Biochemist: The target is the flagellar basal body rod protein FlgB from Planctomycetota.

Target sequence: MSKINSIVDLIEAGIRSENLRQKTIADNFANLETPGYRRVDVEFKELLDACSDSPEKVDFSEVEPETYEPRQTPIGANGNDINMELEVGQMIKNSLRHKAYIRLLSKKYSQIELAINAP

Starting binder sequence: MSEEEKTVLKKLLEEAFEKIENVFGESAEMLGRLIYKIYVKLSERYSPKAAERFIKLTKENLEKLQ

Computed backbone of the complex, before any changes:
């Protein structure tokens, strides 16, 4: 039970992350030419720290994604680091990861259903 | 696992599958709605040329998946 819940919780955390990333992608596009704007992305800072210390004790149901500024892309003359090519790539990857998480979740629940119905 | 536990778990699974089917069925619509929202925002906030560049890049990236 706890092992199955942990896997499902991890997948659901991934879905929450991609839902939040959709918002950061939209915000980055909205600020394509805003002076001083820095692109925003999503991370699991608390999850990464917890996994480094005691990965087997992490409760994925309580971990929430957070926004941050990566500051890894070149700054233009106006202090803005938005690159449209990068953001389009992130948008497509976000869509693919979101769909993949949902498919994986469906697969896990089907495996549980088969186990419950086994003679 | 007890029969009572099996019954509770089956009910939870049925609810979960229903939610998943709704979300999965909307998956392609979700990307389309995001593309449209960004297109409109770029056109209004910046220029039709910015919005057209966005669509061109999006099409190129989608074609790479094939």
């Amino acid at each position: 039970m706890s092992k199955i819940n942990s896997i499902v919780d991890l997948i659901e955390a991934g879905i929450r992350s991609e839902n939040l990333r959709q918002k950061t992608i939209a915000d980055n596009f909205a600020n394509l030419e805003t002076p001083g704007y820095r692109r925003v992305d999503v991370e699991f800072k608390e999850l990464l720290d917890a996994c480094s210390d005691s990965p087997e004790k992490v409760d994925f149901s309580e971990v929430e994604p957070e926004t941050y500024e990566p500051r890894q892309t070149p700054i233009g003359a106006n202090g803005n680091d938005i690159n449209m090519e990068l953001e389009v790539g992130q948008m497509i990857k976000n869509s693919l990861r979101h769909k993949a998480y949902i498919r994986l979740l469906s697969k896990k629940y089907s495996q549980i259903e088969l186990a419950i119905n086994a003679p | 696992m007890s029969e009572e536990e099996k019954t509770v778990l089956k009910k939870l699974l049925e609810e979960a599958f229903e939610k998943i089917e709704n979300v999965f069925g909307e998956s392609a619509e979700m990307l389309g709605r995001l593309i449209y929202k960004i297109y409109v925002k770029l056109s209004e906030r910046y220029s039709p040329k910015a919005a057209e560049r966005f669509i061109k890049l999006t099409k190129e990236n989608l074609e790479k998946l094939q």

Structural biologist: Every structure and binding effect here is a prediction model's estimate, and none is measured.

Biochemist: Does combining K6F, F24I and L62K reduce the binder's affinity for FlgB?

Structural biologist: Yes, predicted affinity falls sharply, and the mutant has no reliable docked position. In the starting binder, K6 in helix 1 rests on target I116, F24 in helix 2 on target I102 and R103, and L62 in helix 4 on target I92. Shrinking the ring or putting a charge against I92 could hurt, but the effects can't be separated.

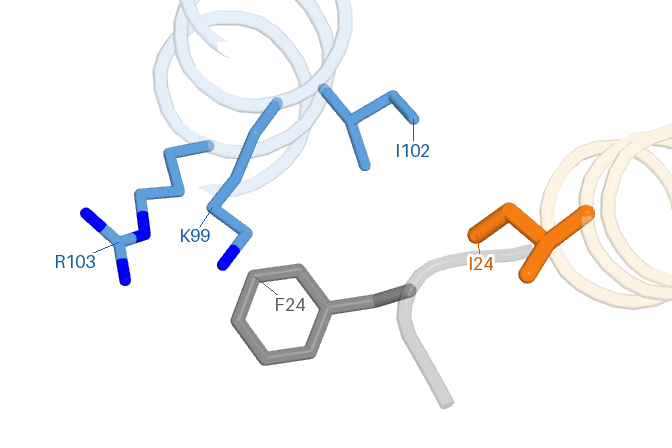
F24I, overlaid on the starting pose near target K99, I102 and R103, with the old side chain gray, the new one orange and target residues blue. The close-ups each come from a single predicted structure, whose polar contacts are dashed; the discussion ignores those that don't recur across predictions.

Biochemist: Is the F24L, S27N, R53K mutant a poorer binder than the incumbent, our best design so far?

Structural biologist: Yes, it is predicted to be much poorer, with no settled binding mode. Binder F24 again loses its ring, S27 in helix 3 only grazes target K99 beforehand, and R53 in helix 4 lies against target M84. The substitutions look mild, and the contacts don't single out a cause.

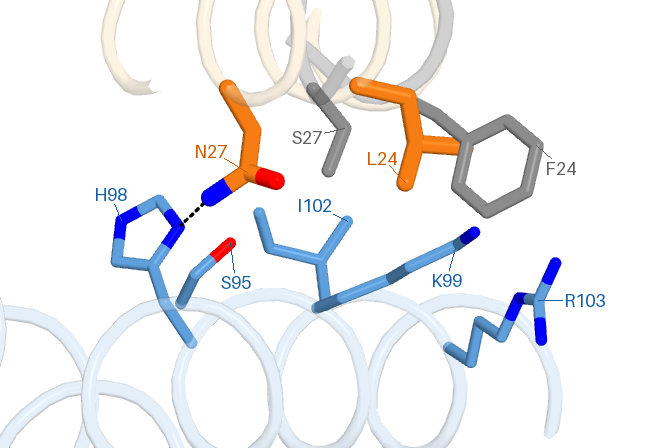
F24L and S27N with target H98, K99, I102 and R103.

Biochemist: Is V23Y expected to enhance or reduce affinity?

Structural biologist: It is expected to enhance it greatly, and this mutant becomes the incumbent. Valine at this helix 2 position reaches only target I102, whereas tyrosine also covers I15 and L105. The larger ring plausibly buries more of that hydrophobic patch. Binder K19 also gains a salt bridge to target E12, and binder L13 and F24 add packing, while binder K6 and K10 loosen their hold around target I116 and N117.

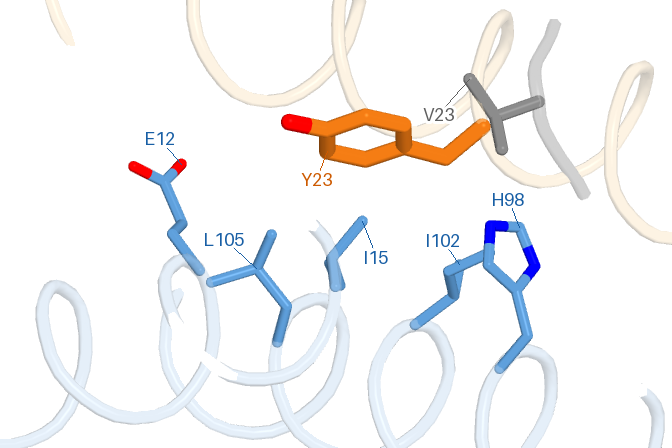
V23Y with target I15, I102 and L105.

Biochemist: How should K6R, I20E and L57Q together compare with the incumbent?

Structural biologist: Binding is likely to be severely impaired, and the model can't place the mutant with confidence. Binder K6 hardly reaches the target now. However, I20 in helix 2 sits against target L105, S106 and Y109, and L57 in helix 4 against target M84, E85 and V88. Polar replacements for these greasy side chains are the natural suspects, since burying them means stripping away water.

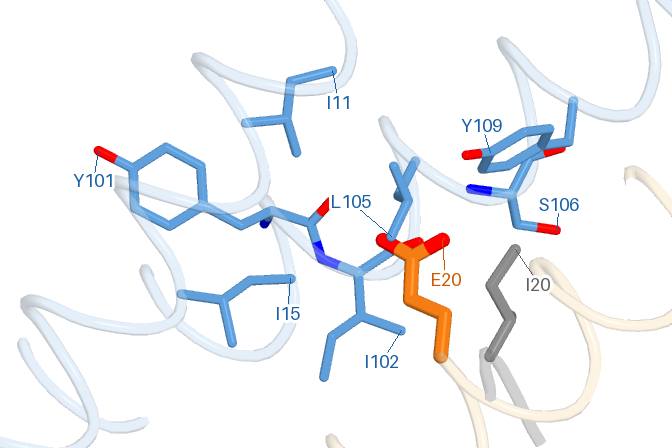
I20E, overlaid on the incumbent's pose, with target L105, S106 and Y109.

Biochemist: What is the expected outcome of Y23F, L42M and R53F?

Structural biologist: Probably much weaker binding, with no dependable pose. Binder position 23 keeps its ring but loses the hydroxyl. L42, which meets target F29 from helix 3, becomes more flexible, and R53 beside target M84 loses its charge. This doesn't show that the hydroxyl matters, because either companion could be responsible.

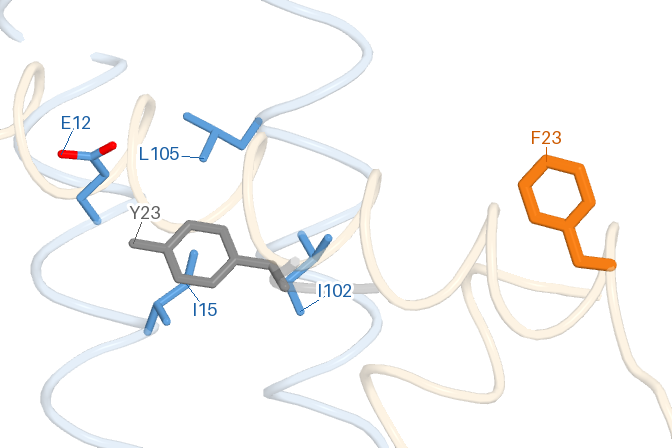
Y23F, overlaid on the incumbent's pose, with target I15, I102 and L105.

Biochemist: Do F17L, L42V and L62D together reduce affinity?

Structural biologist: Yes, computed affinity drops steeply and the docking becomes uncertain. In the incumbent, F17 in helix 2 leans on target Y109 and E113, L42 on target F29, and L62 on target I92. The first two shrink and the last becomes a carboxylate, so I suspect lost hydrophobic packing.

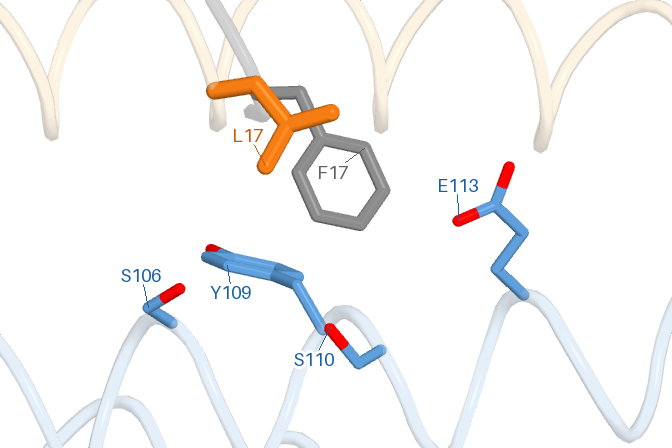
F17L with target Y109, S110 and E113.

Biochemist: Is the mutant with L31P, K41R and L57F a poorer binder than the incumbent?

Structural biologist: Yes, far poorer by prediction, and no convincing complex emerges. Binder L31 contacts target M91 and S95 from within helix 3, which proline could distort because it lacks a backbone amide hydrogen. The swap at binder K41, against target A30, is conservative, while L57F puts a rigid ring by target V88. Proline is my guess, but it isn't tested alone.

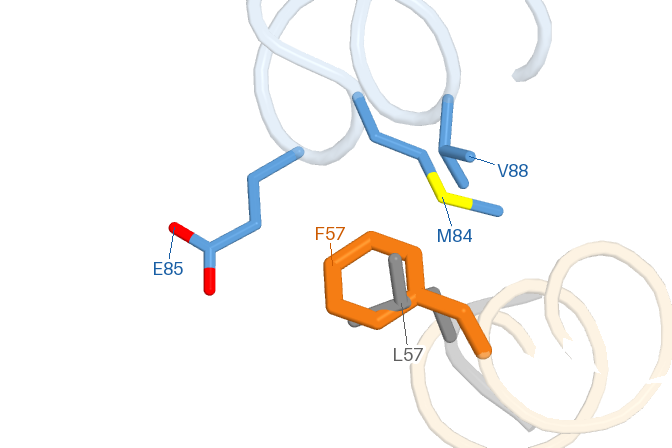
L57F with target M84, E85 and V88.

Biochemist: Should F17V, K19Y and L57W enhance affinity or reduce it?

Structural biologist: They are expected to reduce it drastically, leaving the pose unresolved. Valine offers target Y109 less surface than binder F17 does, and tyrosine can't replace the salt bridge from K19 in helix 2 to target E12. Tryptophan may also crowd the site that binder L57 fills along target M84, E85 and V88. Any of these could contribute.

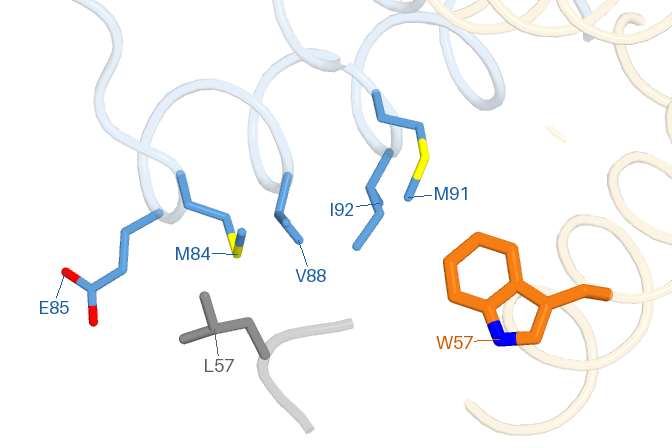
L57W, overlaid on the incumbent's pose, with target M84, E85 and V88.

Biochemist: Give me the expected result of A16N, S27Y and N61D relative to the incumbent.

Structural biologist: Binding is likely to be far weaker, with no trustworthy placement. In the incumbent, little A16 in helix 2 fits against target Y109, S27 hydrogen-bonds to target H98, and N61 in helix 4 touches target V88 and I92. Extra bulk at the first two sites, or a charge at the third, may be hard to accommodate.

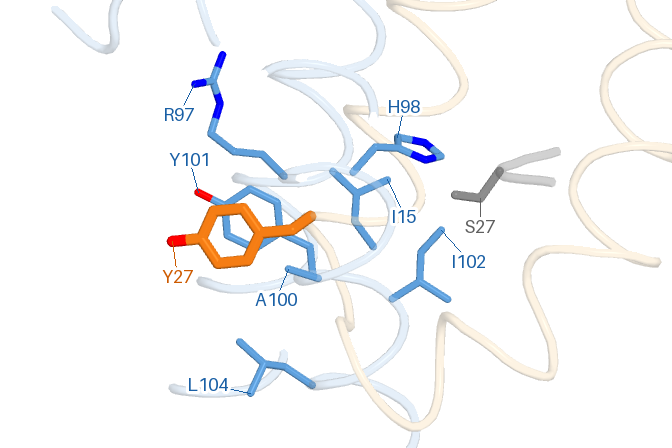
S27Y, overlaid on the incumbent's pose, with target H98, Y101 and I102.

Biochemist: What outcome do you expect from Y46I?

Structural biologist: Probably diminished binding. From helix 3, binder Y46 lies against target A30, L32 and E33 and hydrogen-bonds to their backbone, where a target helix runs into a loop. Isoleucine keeps only the packing on E33, and binder K41 also loses contact with target A30. This spot seems to need tyrosine's reach and polar tip, which a short hydrocarbon can't supply.

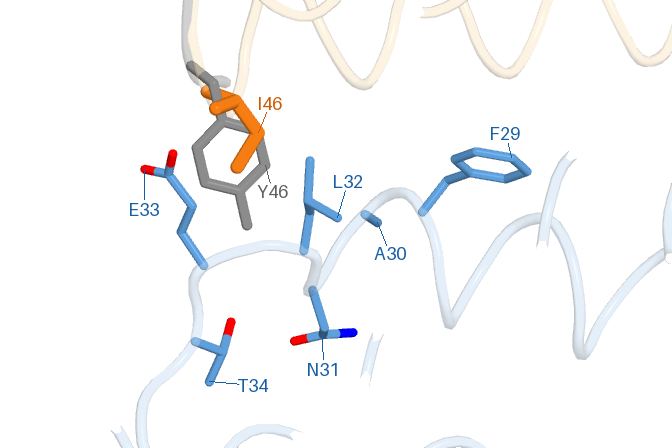
Y46I with target A30, L32 and E33.

Biochemist: Does the combination E18D, G32L and A50S reduce affinity?

Structural biologist: No, predicted affinity rises, and this becomes the incumbent, with Y23 retained. The mutated sites don't explain why. Binder positions 18 in helix 2 and 32 in helix 3 make no stable target contact before or after, and position 50 in helix 4 just brushes target M84 either way. Replacing glycine might steady helix 3, but no mutant isolates that.

The interface does shift. Binder Y23 now lies on target L96 and forms a backbone hydrogen bond with target K99, and binder F24 meets target S95. Meanwhile, L9, K10 and L13 in helix 1 give up contacts around target I116 and Y109.

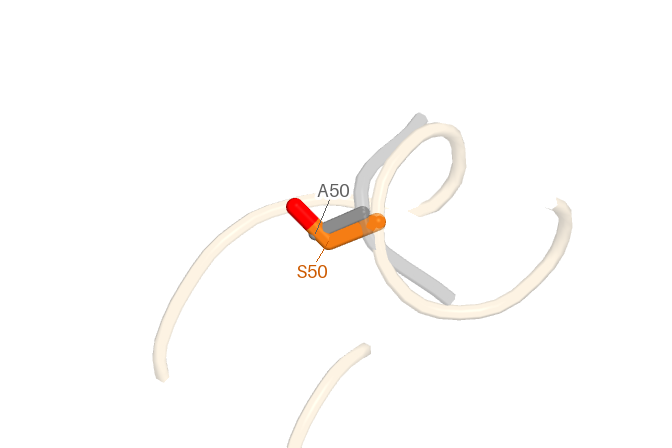
A50S, with no target residue near enough to be drawn.

Biochemist: Is Y23Q a poorer binder than the incumbent?

Structural biologist: No, it is modelled as roughly equivalent, so the incumbent keeps its tyrosine. Glutamine loses the packing on target L96 but preserves the backbone hydrogen bond with target K99. The ring's earlier benefit came against a different patch, so its value apparently depends on how the binder sits.

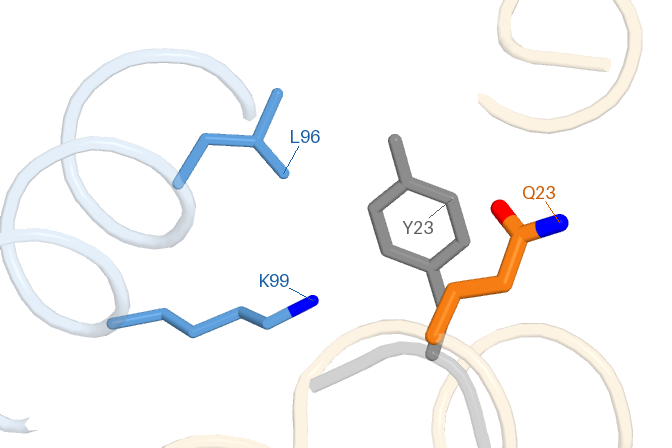
Y23Q with target L96 and K99.

Biochemist: Is F54Y expected to be enhancing or reducing?

Structural biologist: It is expected to be strongly reducing, and the binder no longer docks convincingly. F54 in helix 4 nestles among target F29, V88 and M91. The only addition is a hydroxyl, which presumably finds too little room or no hydrogen-bonding partner in that nonpolar cluster.

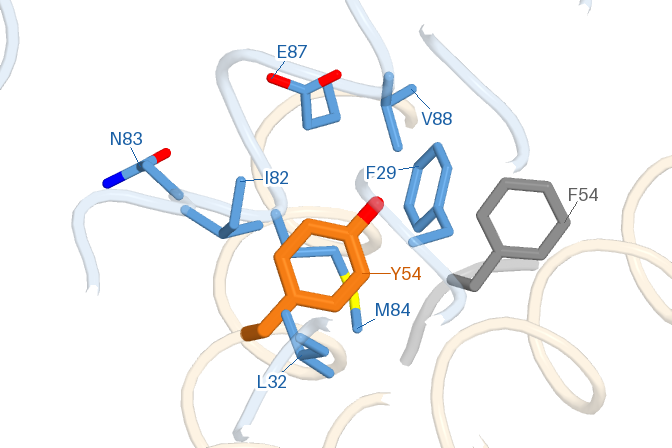
F54Y, overlaid on the incumbent's pose, with target F29, M84 and V88.

Biochemist: Where does L31E stand relative to the incumbent?

Structural biologist: Its binding is likely to be badly impaired. Binder L31 rests on target M91 and S95, whereas glutamate hydrogen-bonds to S95 and forms a salt bridge with target K99. Those bonds evidently don't repay the lost hydrophobic contact. Binder Y23 also lets go of target L96 and K99, and binder F24 of target S95, although helix 1 regains some packing.

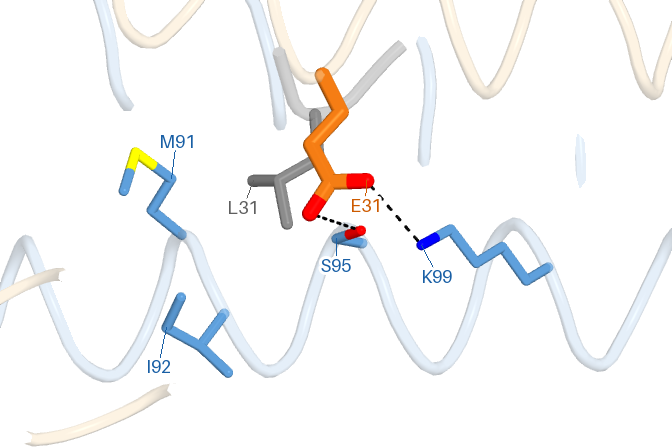
L31E with target M91, S95 and K99.

Biochemist: What is the expected outcome of E26P, I38L and R53I?

Structural biologist: Probably a large loss of binding, with no credible pose. Binder E26, in the loop before helix 3, touches target I102, and proline would constrain that turn. I38 in helix 3 meets target F29, where leucine offers a different shape. Binder R53 now has a salt bridge to target E85, which isoleucine can't make. I can't apportion the blame.

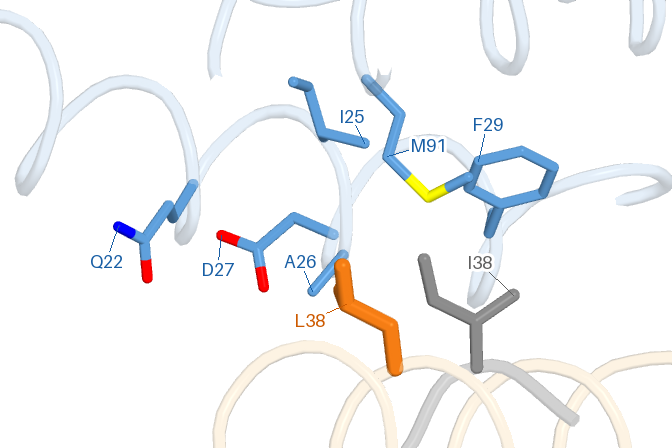
I38L, overlaid on the incumbent's pose, with target I25, A26 and F29.

Biochemist: Do F24L, S50L and T58Q reduce affinity?

Structural biologist: Yes, predicted affinity plunges, and the binder's position is ill defined. Binder F24 covers target S95 and L96, S50 skims target M84, and T58 in helix 4 contacts target M91. Leucine may cover less at 24, and the larger residues may crowd 50 and 58. Every mutant lacking F24 fares badly, but each carries other mutations too.

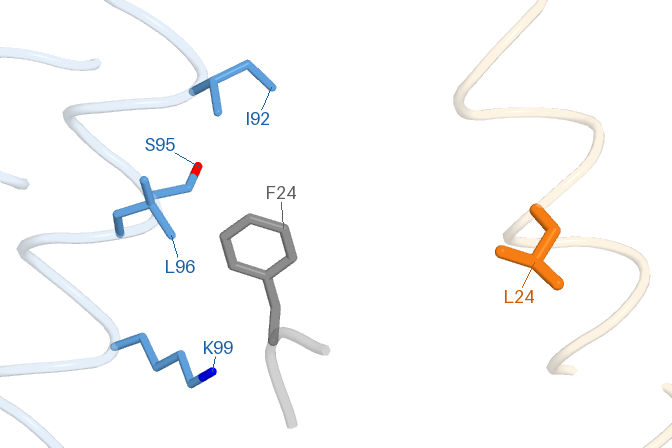
F24L, overlaid on the incumbent's pose, with target S95, L96 and K99.

Biochemist: Is I38T a poorer binder than the incumbent?

Structural biologist: Yes, it is predicted to be far poorer. Threonine still touches target F29, but it is smaller and polar, so it probably complements that ring less well. As with L31E, binder Y23 and F24 lose contacts around target S95, L96 and K99, while binder L9 and L13 regain theirs near target I112 and I116.

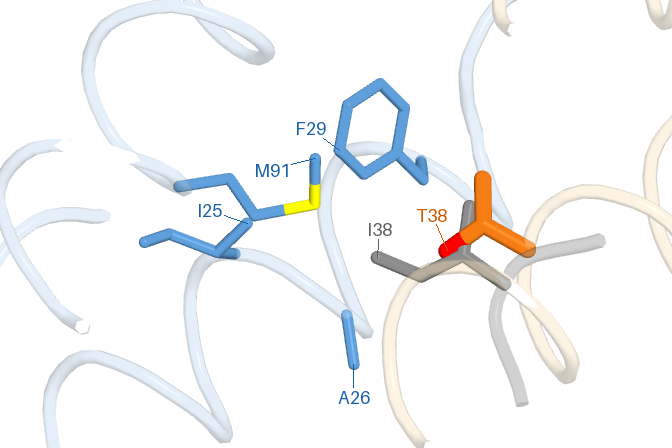
I38T with target I25, A26 and F29.

Biochemist: Which design is best overall?

Structural biologist: The one carrying V23Y, E18D, G32L and A50S. It has a confidently modelled interface and is predicted to bind far better than the start.

Final sequence: MSEEEKTVLKKLLEEAFDKIENYFGESAEMLLRLIYKIYVKLSERYSPKSAERFIKLTKENLEKLQ

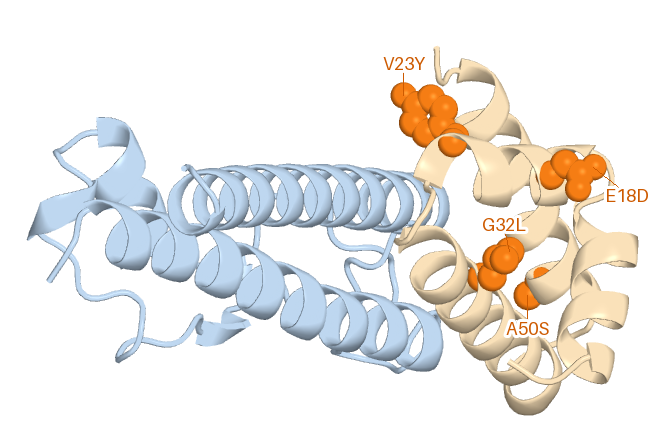
The whole final complex, with the target pale blue, the binder pale orange and side chains that differ from the start as orange spheres.

Biochemist: So what does this target want from a binder?

Structural biologist: The predictions favor a close-fitting hydrophobic face on binder helices 3 and 4, covering target F29, V88, M91 and I92. Single mutations give the clearest evidence: keep leucine at binder position 31, isoleucine at 38 and phenylalanine at 54. At the edge, they favor tyrosine at 46 to hydrogen-bond with the target backbone around A30 to E33.

Binder F24, L42, L57 and L62 add nonpolar packing, S27 hydrogen-bonds to target H98, and R53 pairs with target E85, though these are only changed in combinations. Position 23 prefers tyrosine to valine in the early pose but accepts glutamine in the later one. The final design does without helix 1 contacts.

Above all, the predictions favor keeping charges and hydroxyls out of the hydrophobic core, even when the new residue offers a salt bridge or differs by a single oxygen.